# A nanobody on the loops of a DUF2237 protein

The surface this nanobody covered on its target, a DUF2237 domain-containing protein, consisted mostly of loops, with a short stretch of strand and the edge of a helix. Exposed phenylalanines and leucines lay there among arginines and acidic side chains. All structures here were modelled, and every verdict on binding came from calculation rather than experiment.

Target sequence: MTDDLEDRNVYGTELEPCSTDPMTGFLRDGCCRRVEGDRGRHEICAVMTEEFLRFSRAQGNDLVTPRPEFEFPGLEPGDRWCLCVARWLEAVEADSAPPVVLEATHEAVLRDVEPDLLRDHEHEGRVDSGSGTEE

Starting nanobody: QVQLVETGGGSVQAGDSLTLSCAASERISDFAGLGWYRQVPGKEREPVAALIVFVDRTNYADSVEGRFTISRDNAKNTMYLRMSSLKPEDTAVYYCAAVDPGGDSYNNFYWGQGTQVTVSS

Predicted starting complex, target first:
């Protein structure tokens, strides 16, 4: 778990944090890590949209209602969240998938998701990629 | 189908202790969260205690902090709520809950049938 060499993003570089406000990640550490025992595979850093939140709620994945007792704050459009791979793919099938932040999305996703599909949904963030990198 | 069954409810006096049990039909270590909720007629079900399973972290409603303790026994597939220093305001139907491991949110619950706790002054 503490071995930094094991957490890489889909570009093969160091996995960047997805969000600490809201605090996300299966381990509640802000990162979309691959974790043994995480059946949902909370490995995709997605940027919430109103459309996705509505769609996902209708599919039984209510991301809007807060559950502070489980440290789940309820999400609003614009929030970043480590989504389950299957929930993201479900949304892709329905043409409702939120954009993804690839620098914060774990490379393990590539076992199940084609790179081109991820790239087609890459969050547009020319300046806001945080490193000053151009997109 | 996941089944949760509460036991241990009853009538007690203010100041007494009571422990609720919730037996699960599946391994409780497999859920994303475990919790106890309570409901007074005419009001919405409210959280009492919660356990975030993988990080083994507990949270409590302000009204019960320091008096109630959620715990579990993975070998018995059972979670518990130990309630001490009970007050008449704790009178409610208590429900155990488990959160489906396959989702992103903590809103996909399996619920028990509930057990009544009545605290007389």
């Amino acid at each position: 778990m503490t071995d930094d060499l094991e957490d890489r993003n889909v570009y093969g570089t160091e996995l960047e944090p997805c969000s600490t406000d809201p605090m996300t990640g299966f381990l509640r550490d802000g990162c979309c890590r691959r974790v043994e025992g995480d059946r949902g595979r909370h490995e995709i850093c997605a940027v919430m949209t109103e459309e996705f939140l509505r769609f996902s709620r209708a599919q039984g994945n209510d991301l809007v209602t807060p559950r502070p007792e489980f440290e789940f704050p309820g999400l609003e459009p614009g929030d970043r969240w480590c989504l389950c791979v299957a929930r993201w793919l479900e949304a892709v099938e329905a043409d409702s998938a939120p954009p993804v932040v690839l620098e914060a999305t774990h490379e393990a996703v590539l076992r199940d998701v084609e790179p081109d599909l991820l790239r087609d949904h890459e969050h547009e963030g020319r300046v806001d990629s945080g490193s000053g990198t151009e997109e | 189908q996941v089944q949760l069954v509460e036991t241990g409810g009853g009538s007690v006096q203010a100041g007494d202790s009571l422990t609720l049990s919730c037996a699960a039909s599946e391994r409780i270590s497999d859920f994303a969260g475990l919790g106890w909720y309570r409901q007074v007629p005419g009001k919405e079900r409210e959280p009492v205690a919660a356990l975030i399973v993988f990080v083994d972290r507990t949270n409590y409603a302000d009204s019960v902090e320091g008096r109630f303790t959620i715990s579990r026994d993975n070998a018995k597939n059972t979670m518990y709520l130990r309630m001490s220093s009970l007050k008449p305001e704790d009178t409610a139907v208590y429900y155990c809950a488990a959160v489906d491991p396959g989702g992103d949110s903590y809103n996909n619950f399996y619920w028990g049938q509930g057990t009544q706790v009545t605290v007389s002054s």

Residues are numbered sequentially along each chain, not by an antibody scheme. Every mutation was made in the nanobody, and each mutant was built from and compared with the current lead, the best design up to that point.

## CDR1, CDR2 and the target's phenylalanines

The first mutant changed alanine 50 to tryptophan and phenylalanine 54 to tyrosine, both in CDR2. Ala50 had rested against target Glu69 and Phe70, and Phe54 against target Phe26, Leu27 and Val35. Predicted affinity decreased sharply. Trp50 added a hydrogen bond to the backbone of target Glu69, but binder Asn59 lost its hold on target Glu69 and Glu71, and Tyr54 no longer reached target Val35. The large indole may have crowded Asn59 out, though either mutation could have contributed.

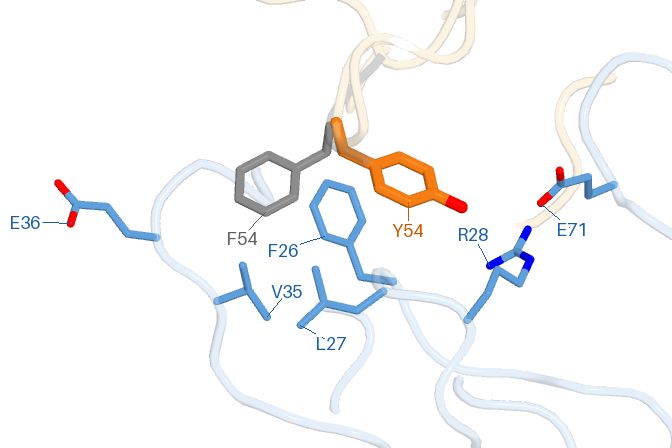
Phenylalanine 54 to tyrosine near target Phe26, Leu27 and Val35, with the old side chain gray, the new one orange and target residues blue. Dashes in these pictures mark polar contacts in a single prediction; the text follows the consensus of the predictions, so the two can differ.

In CDR1, glycine 33 to arginine was paired with leucine 34 to tryptophan. Both original residues had only grazed target Phe70. The mutant ranked far lower, and the calculation could not place it on the target with confidence. With no reliable contacts to read, one can only suspect that so much added bulk disturbed the base of the loop.

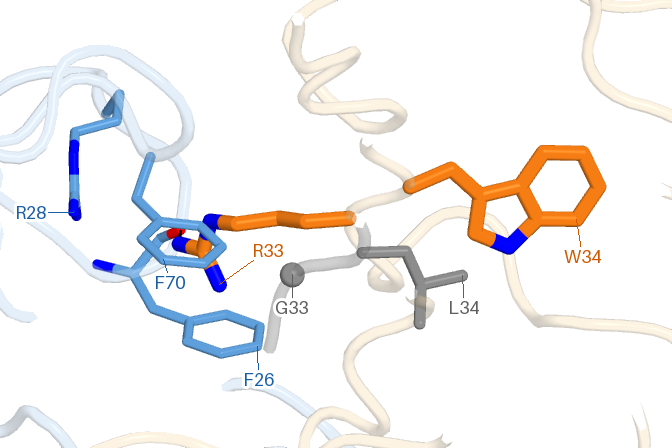
Glycine 33 to arginine and leucine 34 to tryptophan, with target Phe26, Arg28 and Phe70.

Next came aspartate 30 to glutamate and phenylalanine 109 to tyrosine. Asp30 had formed a salt bridge with target Arg39, while Phe109, in CDR3, had leaned on target Arg67 and Phe70. The ranking was essentially unchanged, so the starting design remained the current lead. Glu30 kept the salt bridge and Tyr109 still met target Phe70, though not Arg67. Preserving the charge and the ring probably preserved most of what mattered.

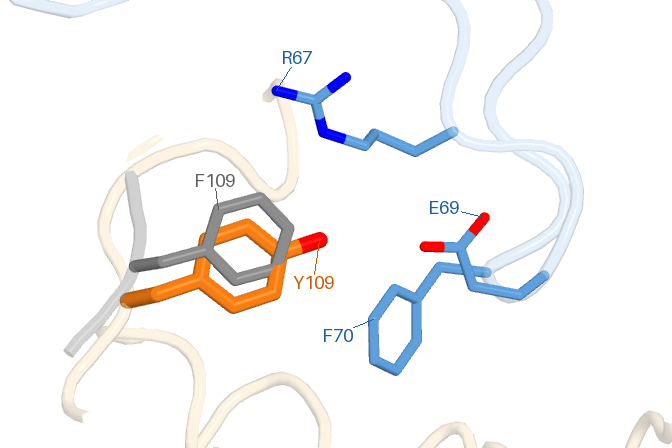
Phenylalanine 109 to tyrosine beside target Arg67, Glu69 and Phe70.

## CDR3 and the contacts flanking it

Glycine 102 to tyrosine and aspartate 104 to serine were tested together. Gly102 had hardly touched target Gly40 and Cys84, whereas Asp104 had hydrogen-bonded to target Asn61 and the backbone of Cys84, and lain against Leu83. This mutant was predicted to bind better and became the current lead.

Tyr102 lay along target Arg39 and hydrogen-bonded to it, while its backbone bonded to target Arg87. Ser104 kept the contacts with target Leu83 and the Cys84 backbone, and its own backbone now also bonded to target Trp81. Aromatic rings pair well with arginine, and serine can hydrogen-bond in tight spaces without burying a charge, so either mutation might explain the gain.

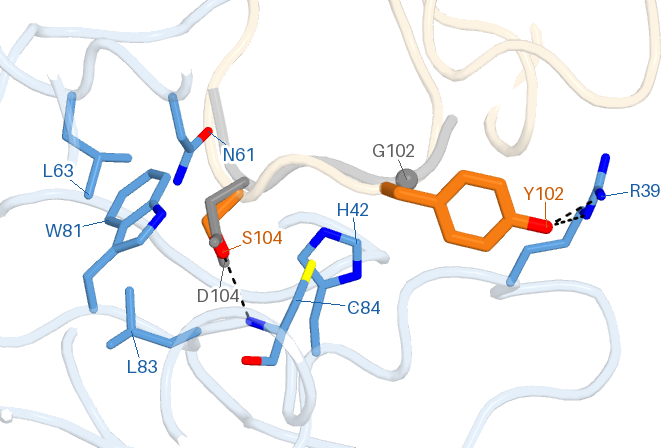
Glycine 102 to tyrosine and aspartate 104 to serine among target Arg39, Asn61, Trp81, Leu83 and Cys84.

A single mutation, alanine 50 to proline, altered the residue lying against target Glu69 and Phe70. The calculation strongly disfavored it. Pro50 touched the same partners, but binder Asn59 no longer rested on target Glu69. That seems a small loss for so large a drop. Proline lacks a backbone NH and may have strained the nanobody's strand.

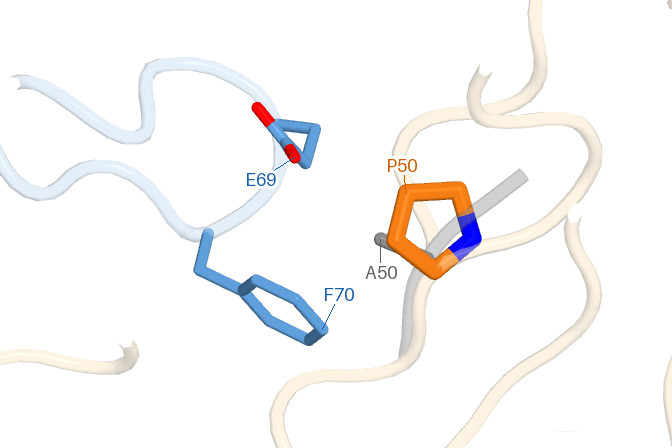
Alanine 50 to proline next to target Glu69 and Phe70.

Another mutant combined aspartate 100 to histidine with serine 105 to glycine. Asp100 had no lasting contact with the target, while Ser105 had hydrogen-bonded to target Asn61 and the Asp62 backbone and touched Leu63 and Phe72. Predicted affinity stayed about level, and neither mutation was kept. His100 made no steady contact either, and Gly105 merely brushed the target. New packing of binder Asn107 on target Arg67 may have compensated, or the serine's contacts may have been worth little.

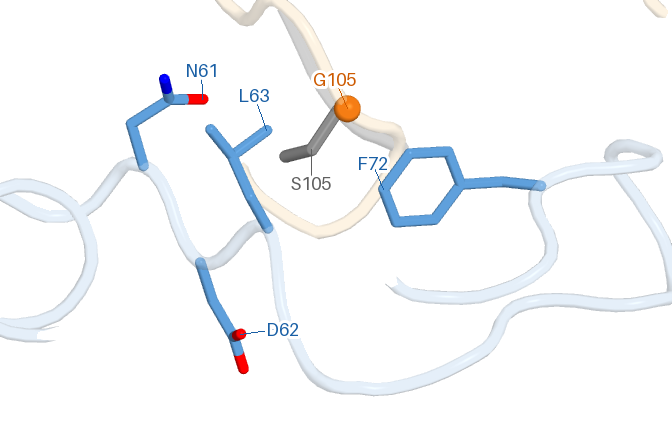
Serine 105 to glycine near target Asn61, Asp62, Leu63 and Phe72.

Tyrosine 106 to aspartate came with phenylalanine 109 to glycine. Tyr106 had nestled among target Arg28, Arg67, Phe70 and Phe72, hydrogen-bonding to Arg28, and Phe109 had covered target Arg67 and Phe70. The mutant was predicted to bind worse. Neither replacement held a steady contact, the nanobody shifted, and binder Tyr102 lost packing on target Arg39 and its bond to Arg87. The rings probably anchored the loop together, and an acid offered to the nearby arginines was no substitute.

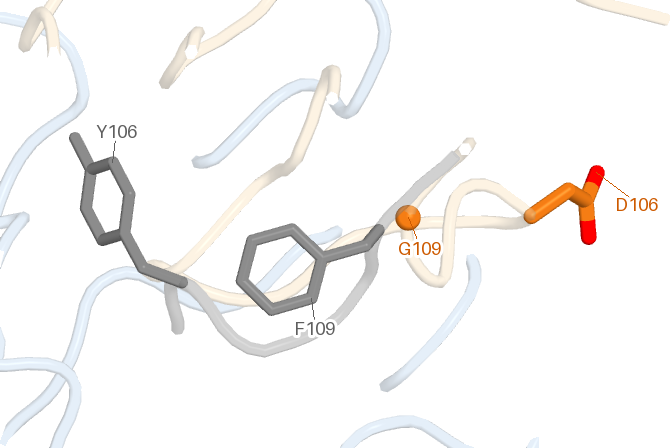
Tyrosine 106 to aspartate and phenylalanine 109 to glycine, with the old binder laid onto the new pose and no target residue close enough to draw.

The following mutant carried aspartate 30 to glycine and asparagine 107 to phenylalanine. Asp30 had paired with target Arg39, and Asn107 had hydrogen-bonded to target Arg67 and the backbones of Asp62 and Thr65. It ranked lower than the current lead. The salt bridge vanished, and Phe107 lay against target Asn61 and Leu63 without the asparagine's bonds. Packing apparently did not repay these polar losses, whose separate costs were unknown.

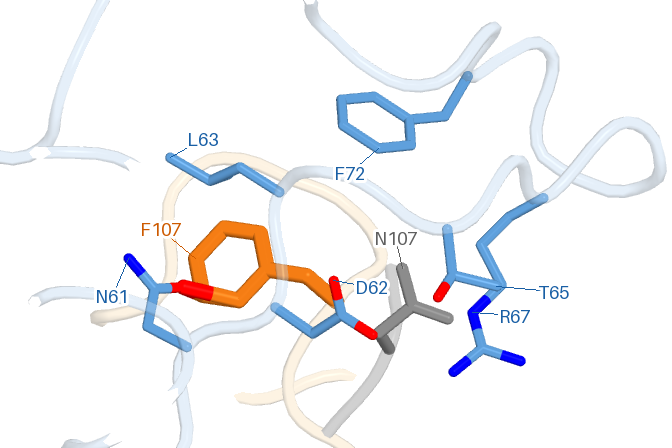
Asparagine 107 to phenylalanine among target Asn61, Asp62, Leu63, Thr65 and Arg67.

## The face around target Phe26

Alanine 32 to lysine changed a CDR1 residue that had made no steady contact with the target. Predicted affinity increased, making this the current lead. Lys32 lay against target Phe26 and hydrogen-bonded to target His42, although binder Ser105 lost its bond to target Asn61. Lysine likely suited the site because its long hydrocarbon stem could cover a ring while its amine reached a polar partner.

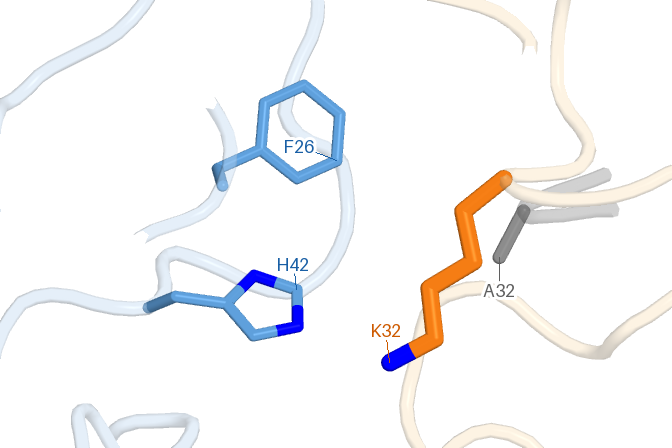
Alanine 32 to lysine beside target Phe26 and His42.

Phenylalanine 54 to leucine was then joined with valine 99 to threonine. Phe54 had touched target Phe26, Leu27 and Val35, and Val99 had touched target Phe70. This pair was predicted to bind much worse. Leu54 lost target Val35, as Tyr54 had, while Thr99 still met target Phe70. Less nonpolar surface at either site could have mattered, but the modest contact changes did not explain the size of the drop.

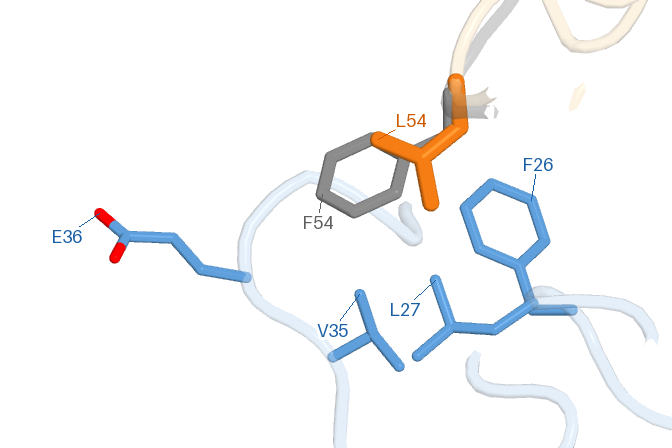
Phenylalanine 54 to leucine near target Phe26, Leu27 and Val35.

## Around the target's strand and helix

Serine 104 to tryptophan replaced the small residue that touched target Leu83 and hydrogen-bonded with target Trp81 and Cys84. The calculation disfavored the change. Trp104 bonded to target Asn61 and spread over Leu63 and Arg87, but gave up the serine's contacts along the strand. It was probably too large to sit where serine had.

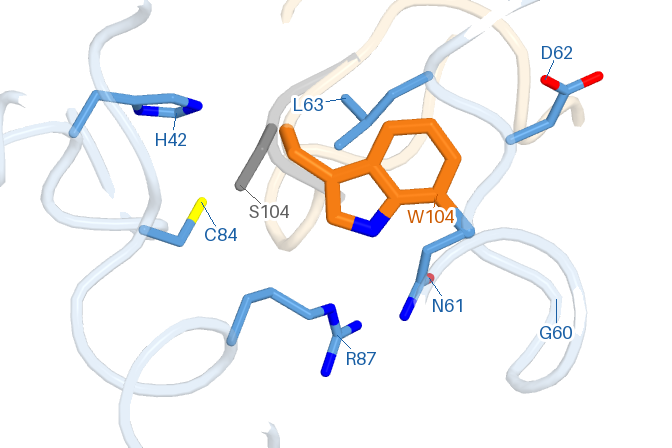
Serine 104 to tryptophan among target Asn61, Leu63, Cys84 and Arg87.

Asparagine 108 to leucine altered a residue that only skimmed target Gly60 and Arg87. The mutant ranked about the same and was not carried forward. Leu108 skimmed the same residues, suggesting that this position was too peripheral for the swap to matter.

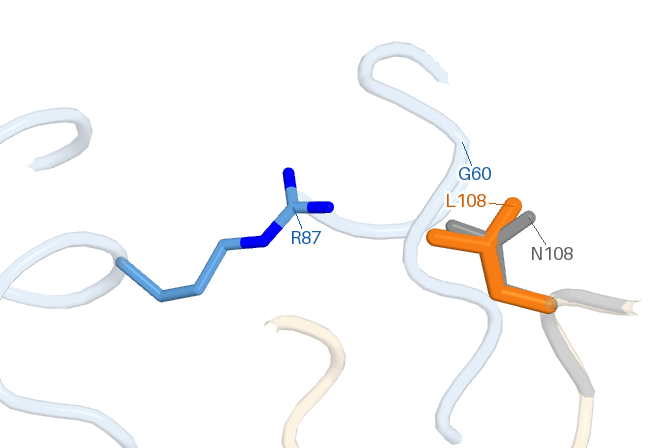
Asparagine 108 to leucine near target Gly60 and Arg87.

Arginine 27 to aspartate accompanied asparagine 107 to tyrosine. Binder Arg27 had no steady partner, while Asn107 had bonded to target Asp62, Thr65 and Arg67. Predicted affinity decreased. Asp27 found no partner either, and Tyr107 lay against target Asp62 and Thr65 without hydrogen-bonding to them. As with Phe107, losing the amide's bonds was a plausible cause, though neither ring was tested alone.

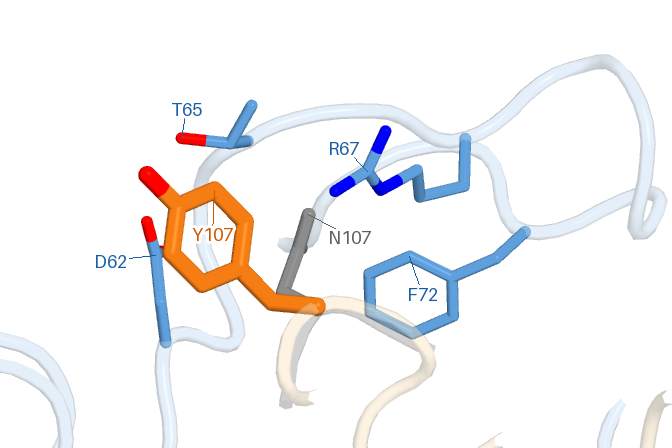
Asparagine 107 to tyrosine beside target Asp62, Thr65 and Arg67.

Leucine 34 to valine was combined with serine 105 to arginine. Leu34 had grazed target Phe70, and Ser105 had bonded to the backbone of target Asp62 while touching Leu63 and Phe72. The mutant ranked far lower. Val34 still grazed target Phe70, but Arg105 lay against target Asn61, close to the positive charge of target Arg87. Since glycine had been tolerated at 105, repulsion or bulk seemed likelier than the lost serine contacts. Val34 may also have unsettled the nanobody's core.

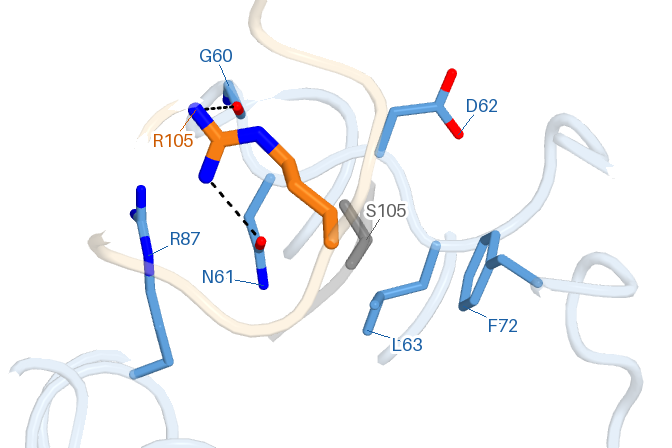
Serine 105 to arginine among target Asn61, Asp62, Leu63, Phe72 and Arg87.

Serine 104 to isoleucine again replaced the residue bonded to target Trp81 and Cys84. It was predicted to bind worse. Ile104 packed against target Leu63, Leu83, Cys84 and Arg87, but the hydrogen bonds to the strand disappeared. Together with the tryptophan result, this suggested that a close polar fit mattered more here than broader nonpolar contact.

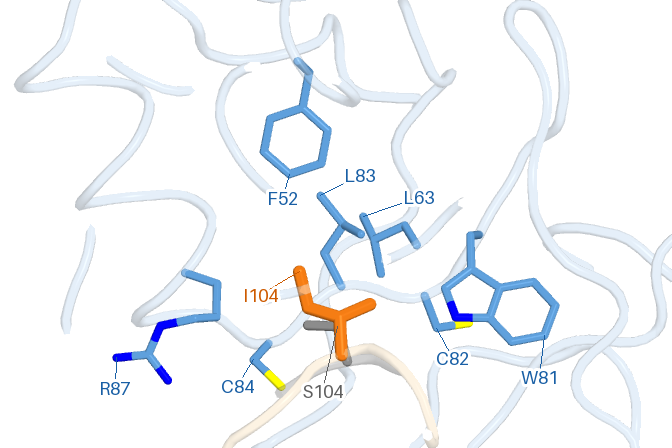
Serine 104 to isoleucine among target Leu63, Trp81, Leu83, Cys84 and Arg87.

Valine 55 to isoleucine was paired with glycine 103 to serine. Val55 had rested on target Leu27, and Gly103 had lightly touched target Asn61, Cys84 and Arg87. The calculation favored this mutant, which became the current lead. Ile55 reached target Arg28 as well as Leu27, and the Ser103 backbone hydrogen-bonded to target His42, a bond glycine had made in the starting design. The longer side chain or a steadier loop could each have helped.

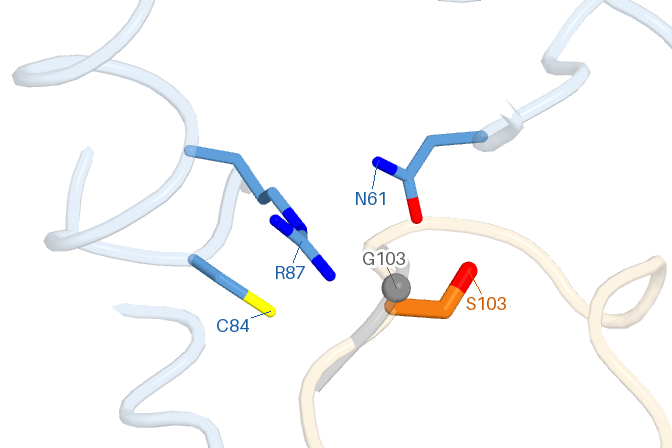
Glycine 103 to serine near target Asn61, Cys84 and Arg87.

## The assembled interface

That last mutant was the best design overall, carrying Lys32, Ile55, Tyr102, Ser103 and Ser104. It ranked far higher than the starting nanobody, and its interface was predicted with confidence.

Final nanobody: QVQLVETGGGSVQAGDSLTLSCAASERISDFKGLGWYRQVPGKEREPVAALIVFIDRTNYADSVEGRFTISRDNAKNTMYLRMSSLKPEDTAVYYCAAVDPYSSSYNNFYWGQGTQVTVSS

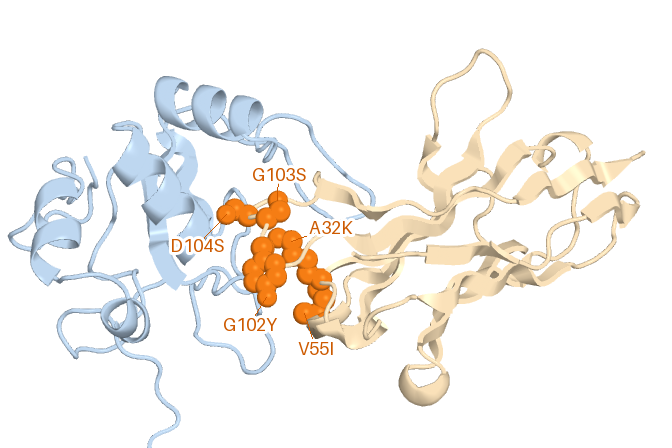
The final complex, with the target pale blue, the nanobody pale orange and side chains that differ from the start as orange spheres.

## What this target wants from a binder

The predictions favored covering target Phe70 and its neighbors with aromatic rings at binder positions 106 and 109, supported by Ile52 and Val99. Binder Tyr37, Arg57 and Asn59 supplied polar partners for target Glu69 and Glu71, with a small alanine nearby at 50. Around target Phe26, Leu27 and His42, the favored design used binder Phe54, Ile55 and Lys32, the only improvement isolated by a single mutation.

Target Arg39 was best met by an acid at binder position 30 and tyrosine at 102. Along the target's strand and the adjacent loop, the calculation favored compact hydrogen-bonding residues: serine at binder position 104 and asparagine at 107.

The predictions argued against proline at binder position 50 and large nonpolar side chains at 104. With less certainty, because the mutations came in pairs, they also disfavored bulk at 33, 34 and 50, replacing Phe54, rings at 107, stripping the rings from 106 and 109, and a positive charge at 105 near target Arg87.